User: The target is a STAS domain protein from Amycolatopsis, and the binder is an antibody Fv. How does the starting design sit? Here are the sequences, with residues numbered sequentially along each chain.
Target: MTTIVFDTLTCTWTTPEEQTALLRLDGDLDHSCSAEFAELIATRLAATPGLRTLRLDCGALGRCDTSGLSALLMTRRHTEAAGVVLRLDNRGAALERLLGVTGTRYYLTGEAAADRERRDT
Starting design, heavy and light: VH: QVQLVQSGAEVKKPGSSVKVSCKASGYDFDLDSIHWVRQAPGQGLEWMGVIAIGDGLTDYNQRFKGRVTITADESTSTAYMELSSLRSEDTAVYYCARADFELLYLEYWGQGTLVTVSS VL: DIVMTQTPLSLSVTPGQPASISCRSSRSVLDEYGFQILHWYLQKPGQSPQLLIYKVSNRAIGVPDRFSGSGSGTDFTLKISRVEAEDVGVYYCSQRYLLKSTFGQGTKLEIK

Modelled complex:
């Protein structure tokens, strides 16, 4: 278990299963830490050959602005280059909305752009 | 029958502020985003910023350097754009536009609001 | 900081002749993330802008099939196979990345 603290975000890296890493996000992923967060992911992937899956636990994630989203997009690039499956677990309503209005949901999660429940008749 | 109806034309003095309203009807306001785009006389379209309705997430064109504030009132289905420290170069027609949720293009546009900045 | 560059900025066409408008993006955001979000808008004289082509090549509802869009990466093209008088106006390409939108300078189409 490794804990990395940025200005607004605390990340906890664990290996709950063989070939699976879990990164718990606690706090805000915004412009104050987004570049450092993306660098952390790249470093950890390089140090973990044989990894098959990286799970980001978003259950304690607070604010994620467009800088934070850019870091998630970069994370997807890093995991793709490493042959690692990326998952965004426990996404809250605010993150889901951001993924929707930016059109990035399918790219980051593999789930189709959702039908908008309040717009469907 | 989606409609975006904007407030009327305004004449302002340099150094003052203007707040333009955009009232939406015919769709669920809190599931969408409202963009603001302006057009100076004889010029092209200039994107100013956006609000993602619901959580109030905003983003802005850096050219305005904090002079633009975009807000929304879900109870009245109305978005607002406030531009401060007005200059004569801010004379333009200001449009609001609704982005399509999935395809992210500006599908519905308001009628435009002329703001004239003169001494 | 994406810049969209349109050429030409002005186009004068005899009715019935073809027209072509180019749009170049300073960065290819769509290719990098595996989706395309480049659109074309038409602003007819005295009107608000209206969607013409979405996602590079898809015509909006009510747009005649003489309009077509193409391109990838950084280079995109709008073509009108036969220009008609009703096509007069200013054409804008636009790229959306995350929450931000960027417009080209516009191309004014006039009838000769």
């Amino acid at each position: 278990m490794t804990t990395i603290v940025f200005d607004t975000l605390t990340c906890t890296w664990t290996t709950p299963e063989e070939q699976t890493a879990l990164l718990r996000l606690d706090g805000d992923l915004d412009h104050s830490c987004s570049a450092e967060f993306a660098e952390l992911i790249a470093t950890r992937l390089a140090a973990t050959p044989g990894l098959r899956t990286l799970r980001l636990d978003c259950g304690a994630l607070g604010r994620c602005d467009t800088s934070g989203l850019s870091a998630l997009l970069m994370t997807r690039r890093h995991t793709e280059a490493a042959g690692v499956v990326l998952r965004l677990d426990n996404r809250g309503a605010a993150l889901e909305r951001l993924l929707g209005v930016t059109g990035t949901r399918y790219y980051l999660t593999g789930e189709a752009a959702a039908d908008r429940e309040r717009r469907d008749t | 029958q989606v409609q975006l109806v904007q407030s009327g034309a305004e004449v302002k003095k340099p150094g003052s502020s203007v707040k333009v309203s955009c009232k939406a009807s015919g769709y669920d306001f809190d599931l969408d985003s409202i963009h603001w785009v302006r057009q100076a006389p004889g010029q092209g379209l200039e994107w100013m910023g956006v609000i993602a309705i619901g959580d109030g997430l905003t983003d802005y064109n850096q050219r305005f350097k904090g002079r633009v504030t975009i807000t929304a009132d879900e109870s009245t289905s109305t978005a607002y754009m406030e531009l401060s420290s007005l200059r004569s170069e801010d004379t333009a027609v200001y449009y609001c536009a609704r982005a399509d949720f999935e395809l992210l293009y500006l599908e519905y546009w308001g009628q435009g609001t002329l703001v004239t900045v003169s001494s | 900081d994406i810049v969209m560059t349109q050429t030409p900025l002005s186009l004068s066409v005899t009715p019935g002749q073809p027209a072509s408008i180019s749009c170049r993006s300073s960065r290819s955001v769509l290719d990098e993330y595996g989706f395309q979000i480049l659109h074309w808008y038409l602003q007819k004289p005295g009107q608000s802008p209206q969607l013409l082509i979405y996602k590079v090549s898809n015509r909006a509802i009510g747009v005649p099939d003489r309009f077509s869009g193409s391109g990838s990466g950084t280079d995109f093209t709008l073509k009108i196979s036969r220009v008609e008088a009703e096509d007069v106006g200013v054409y804008y390409c636009s790229q959306r990345y995350l929450l931000k939108s960027t417009f080209g300078q516009g191309t004014k189409l006039e009838i000769k």

Reply: Every structure and every binding outcome discussed here is computed, not measured. In the model, the heavy chain brings acids to target arginines: D30 to R118, D32 to R119 and D55 to R97. Heavy F101 lies against G100 and R116, and heavy L104 against V101, T102 and G103. On the light chain, Y33 touches L73 and Y107, L98 and L99 cover L69, T66 and T102, and R96 hydrogen-bonds to the backbone of V101.

User: Take heavy F101T with light Y33N and V56I. How would you classify their joint effect on affinity: enhancing, neutral or detrimental?

Reply: Detrimental, by prediction, so the start remains the best design so far. Heavy F101 and light Y33 both touch the target through aromatic rings, while V56, in CDR-L2, has no steady contact. None of the three replacements is placed reliably. Swapping two aromatics for small polar side chains probably costs contact area, though the mutations aren't separated.

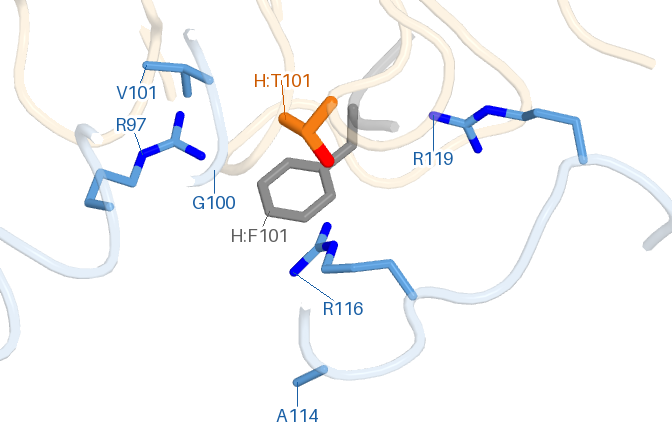
Heavy F101T beside target residues G100, V101 and R116, with the old side chain gray, the new one orange and the target blue. Only one of the repeated predictions is pictured each time, with dashes for its possible hydrogen bonds; the discussion ignores those that don't recur across predictions.

User: Is light Y97W, in CDR-L3, a downgrade from the best design so far?

Reply: Yes, a predicted downgrade, and it is not kept. Y97 only grazes S70 and L73, and W97 keeps just a marginal touch on L73. The larger ring finds no new partner, which may be why size doesn't help here.

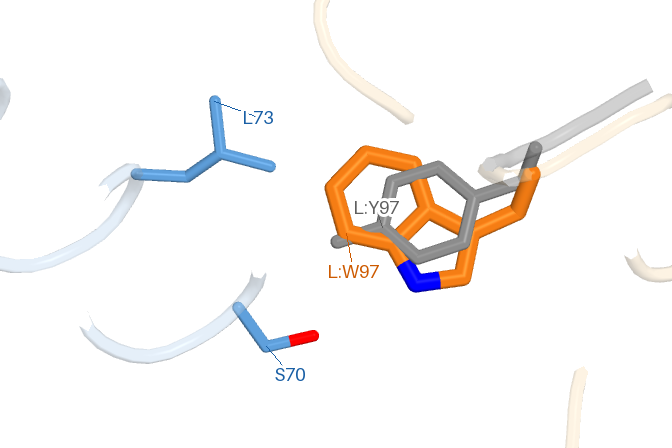
Light Y97W near target residues S70 and L73.

User: Would a design with heavy S33V, G54A and F101N bind less well than the best design so far?

Reply: No, it is predicted to bind better, and all three mutations carry forward. V33, in CDR-H1, now meets V101, where S33 had no steady contact. A54, in CDR-H2, rests on R97, which G54 only brushed. N101 gives up F101's hold on G100 and R116 for faint contact with G100 and V101. The pose also shifts. The added nonpolar contact at V33 and A54 plausibly helps, but the three can't be credited separately.

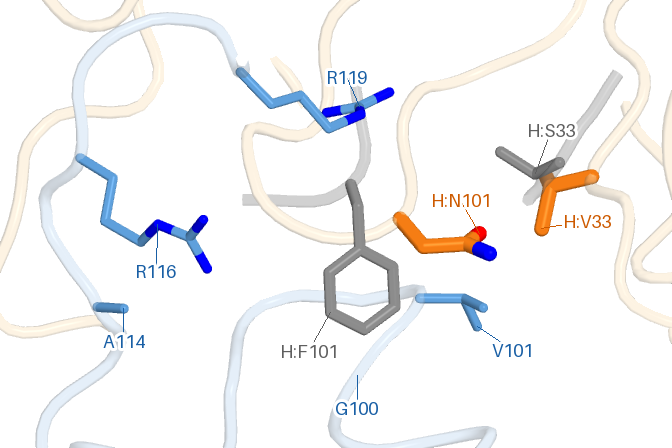
Heavy S33V and F101N around target residues G100, V101 and R116.

User: Next, heavy L57Y in CDR-H2 plus A99Q in CDR-H3. Enhancing, neutral or detrimental?

Reply: Enhancing, by prediction, and both carry forward. L57 touches only D65. Y57 reaches R63, C64, D65 and L98, and hydrogen-bonds to the backbone of C64. Q99 hydrogen-bonds to the backbone of V101, where A99 had no steady contact. Both new side chains can make hydrogen bonds that the old ones couldn't, a likely source of the gain, though the pair doesn't show each one's share.

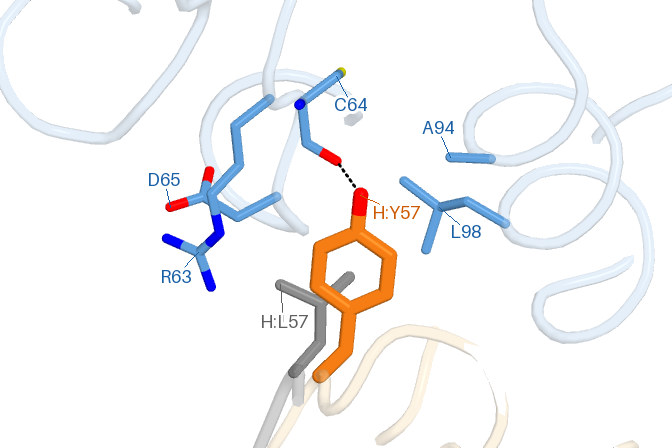
Heavy L57Y beside target residues R63, C64, D65 and L98.

User: Should heavy D55N plus light R96K and L98I be considered a downgrade?

Reply: Yes, a large predicted downgrade, and none is kept. D55 pairs with R97 and touches A94, R96 hydrogen-bonds to the backbone of V101, and L98 sits against T66, L69 and T102. None of the new side chains is placed reliably. Asparagine lacks the charge to pair with R97, which may contribute, but the mutations came together.

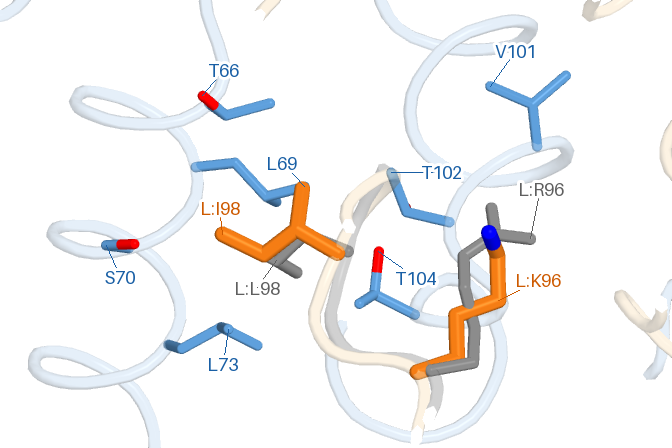
Light R96K and L98I, laid onto the earlier design's pose, near target residues L69, V101 and T102.

User: Would light Y33W plus L98E bind less well?

Reply: Yes, far less well, by prediction, so the best design so far stands. Y33, in CDR-L1, rests on Y107, and L98 lies among T66, L69 and T102. Neither replacement has a dependable position. A charged glutamate is probably a poor substitute for leucine beside L69, but Y33W may share the blame.

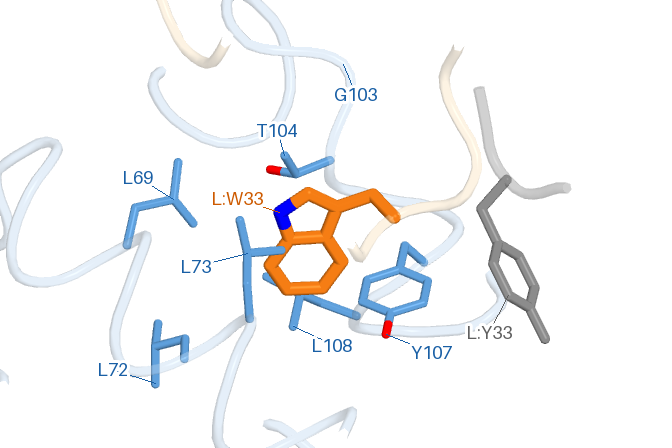
Light Y33W, laid onto the earlier design's pose, near target residues L73, T104 and Y107.

User: How would you classify heavy D55W with light E32N?

Reply: Detrimental, and strongly so in the prediction; neither is kept. W55 gains contact with D65, T66 and L98 but gives up A94 and the salt bridge to R97. E32, in CDR-L1, has no steady target contact before or after. The lost charge pairing is the likelier cause, though E32N isn't ruled out.

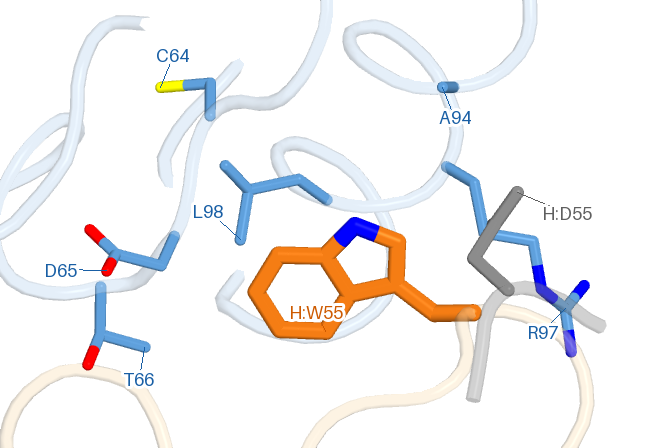
Heavy D55W among target residues D65, T66, R97 and L98.

User: Is light G34E, also in CDR-L1, a downgrade?

Reply: Yes, a predicted downgrade, and it is dropped. Neither G34 nor E34 has a steady target contact. Elsewhere, heavy D59 gains a hydrogen bond to T66 and light Y97 one to S70, so the contacts don't explain the result.

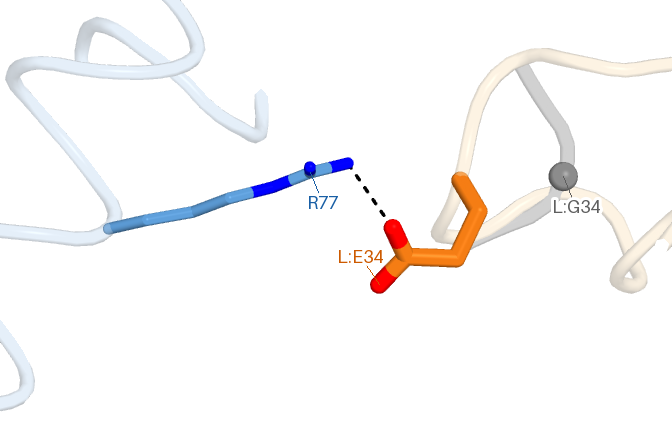
Light G34E near target residue R77, with the old binder laid onto the new pose.

User: Would heavy D59Y plus light L98W bind less well than the best design so far?

Reply: Yes, much less well, by prediction, and neither is kept. D59, in CDR-H2, makes only slight contact with T66, whereas L98 touches T66, L69 and T102. Neither new side chain is placed with confidence. Tryptophan may be too bulky for leucine's place, but D59Y came with it.

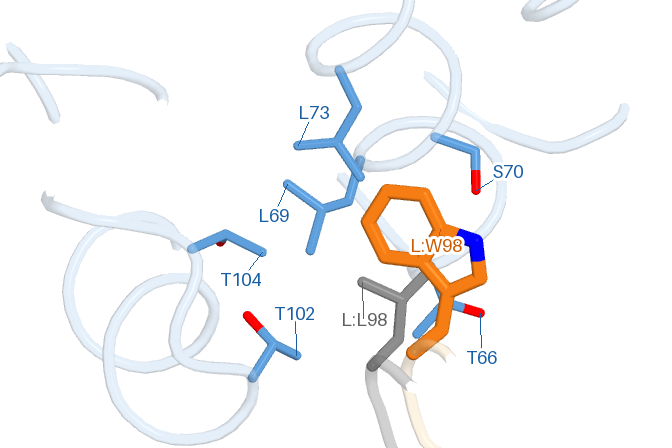
Light L98W, laid onto the earlier design's pose, near target residues T66, L69 and T102.

User: What does heavy Q99A do on its own: enhance, nothing much, or harm?

Reply: Harm, and a lot of it, in the prediction; Q99 stays. This mutation is alone, so the loss belongs to it. Alanine's side chain can't make Q99's hydrogen bond to the backbone of V101, which probably accounts for much of the drop.

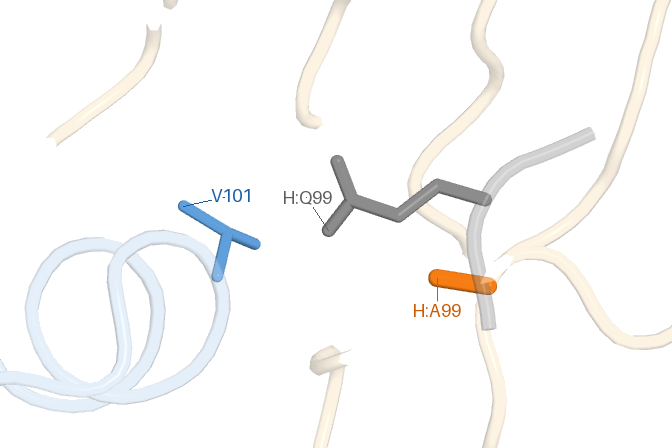
Heavy Q99A facing target residue V101.

User: Is light Y33F plus Y97R a downgrade?

Reply: Yes, a large one, by prediction, and neither is kept. Y33 rests on Y107, while Y97 lightly touches S70 and L73. Both new side chains lack a reliable position. Y33F keeps the ring but loses the hydroxyl, and Y97R adds a positive charge; the contacts don't show which matters more.

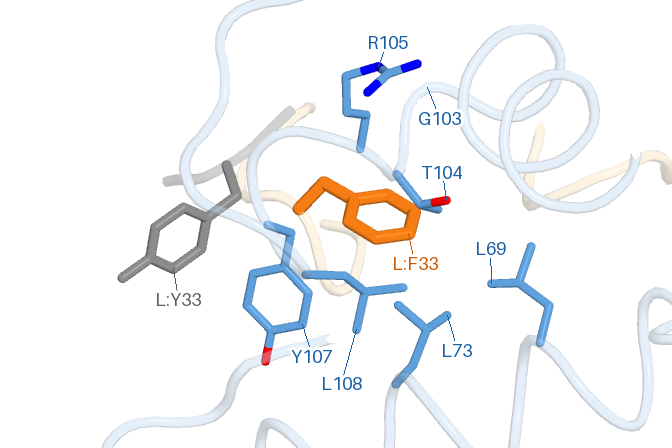
Light Y33F, laid onto the earlier design's pose, near target residues L73, T104 and Y107.

User: Would heavy Y57I with light Y97D and L99N bind less well?

Reply: Yes, far less well, by prediction, and all three are dropped. I57 keeps D65 and L98 and adds T66, but loses R63, C64 and the hydrogen bond to C64's backbone. D97 has no steady contact. L99 touched T66, V101 and T102; N99 keeps only T102, with a backbone hydrogen bond there. The pose shifts, bringing new heavy-chain contacts at L31, D55 and T58 while light L98 loses L69 and T102. Isoleucine can't replace tyrosine's hydrogen bond, one likely cost among several.

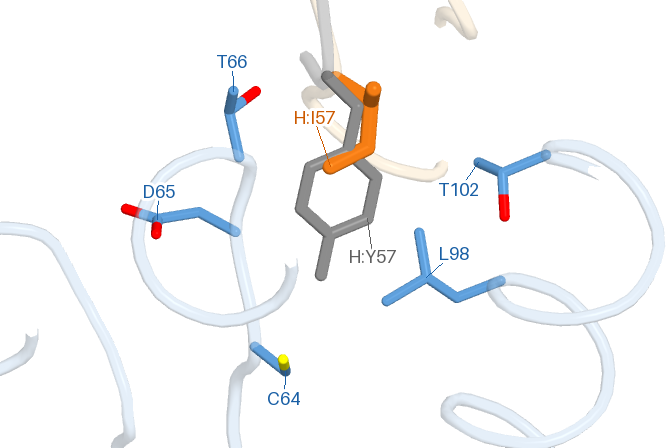
Heavy Y57I near target residues C64, D65, T66 and L98, with the old binder laid onto the new pose.

User: Now light R96K by itself. Enhancing, neutral or detrimental?

Reply: Enhancing, by prediction, and K96 carries forward. R96's hydrogen bond to the backbone of V101 goes, and K96 rests on T102 instead. Light Y33 gains a hydrogen bond to T102's backbone, while L98 loses its touch on T102. The positive charge is kept, and Y33's new bond may outweigh the one lost. So R96K alone doesn't explain the earlier failure alongside D55N and L98I.

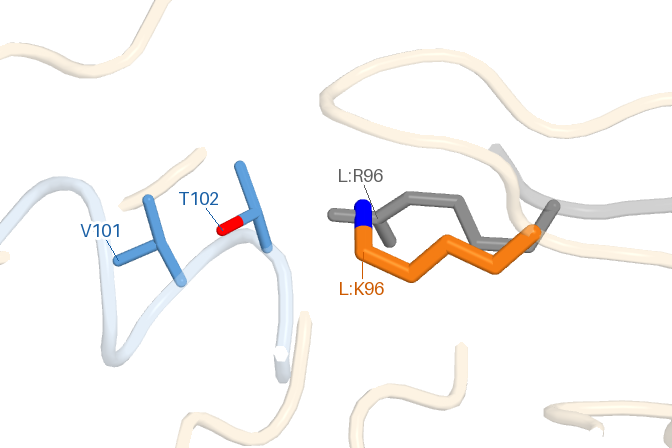
Light R96K beside target residues V101 and T102.

User: Should heavy Y57F and D59A plus light L98I be considered a downgrade?

Reply: Yes, a large predicted downgrade, and none is kept. F57 still touches R63, D65 and L98, but loses C64 and the hydrogen bond to its backbone. A59 lacks D59's slight contact with T66. I98 trades L69 for L73 and T102. The pose shifts too, costing D55's touch on A94 and Y33's contacts with T102 and T104. Phenylalanine has no hydroxyl for the lost bond, a plausible part of the damage, but the three aren't separated.

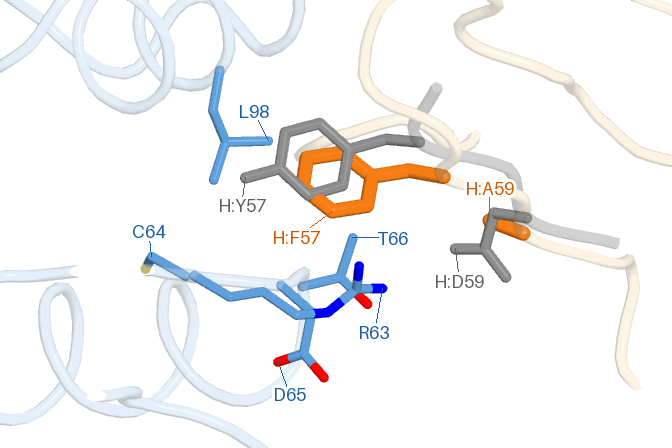
Heavy Y57F and D59A near target residues R63, C64, D65 and T66.

User: Which design is best overall, and what does this target want from a binder?

Reply: The best is the one that adds light R96K to heavy S33V, G54A, L57Y, A99Q and F101N. It is predicted to bind far better than the start.
Final design, heavy and light: VH: QVQLVQSGAEVKKPGSSVKVSCKASGYDFDLDVIHWVRQAPGQGLEWMGVIAIADGYTDYNQRFKGRVTITADESTSTAYMELSSLRSEDTAVYYCARQDNELLYLEYWGQGTLVTVSS VL: DIVMTQTPLSLSVTPGQPASISCRSSRSVLDEYGFQILHWYLQKPGQSPQLLIYKVSNRAIGVPDRFSGSGSGTDFTLKISRVEAEDVGVYYCSQKYLLKSTFGQGTKLEIK

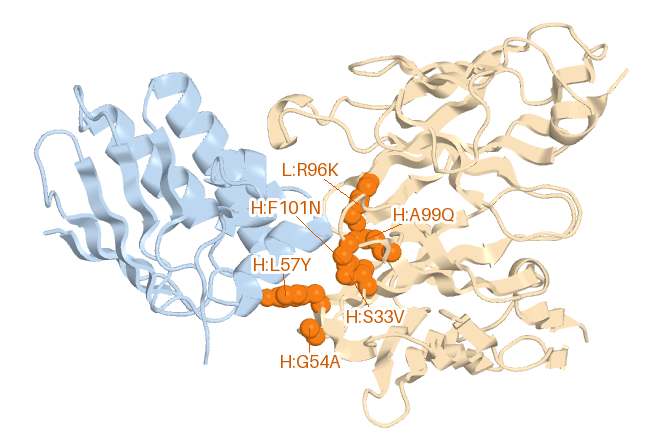
The whole final complex, with the target pale blue, the binder pale orange and the changed side chains as orange spheres.

User: And the lessons, position by position?

Reply: The clearest is heavy 99: the predictions favor a side chain that hydrogen-bonds to V101's backbone, and alanine alone is costly. At light 96, lysine beats arginine on its own.

Other lessons are less certain because mutations came together. Heavy 57 seems to want an aromatic ring with a hydroxyl, reaching R63 to L98 and C64's backbone; isoleucine and phenylalanine both appear in failed groups. Heavy 55 seems to want an acid for R97, since asparagine and tryptophan fail in company. Small nonpolar side chains at heavy 33 and 54 arrived with a gain, alongside N101.

On the light chain, keep Y33 and L98: every design replacing either is predicted to do worse, though never as a single mutation. L99 also looks worth keeping, on thinner evidence. Avoid tryptophan at 97 and glutamate at 34, each worse alone. The starting salt bridges from heavy D30 and D32 aren't among the final design's confident contacts, so the predicted gain doesn't appear to rest on them.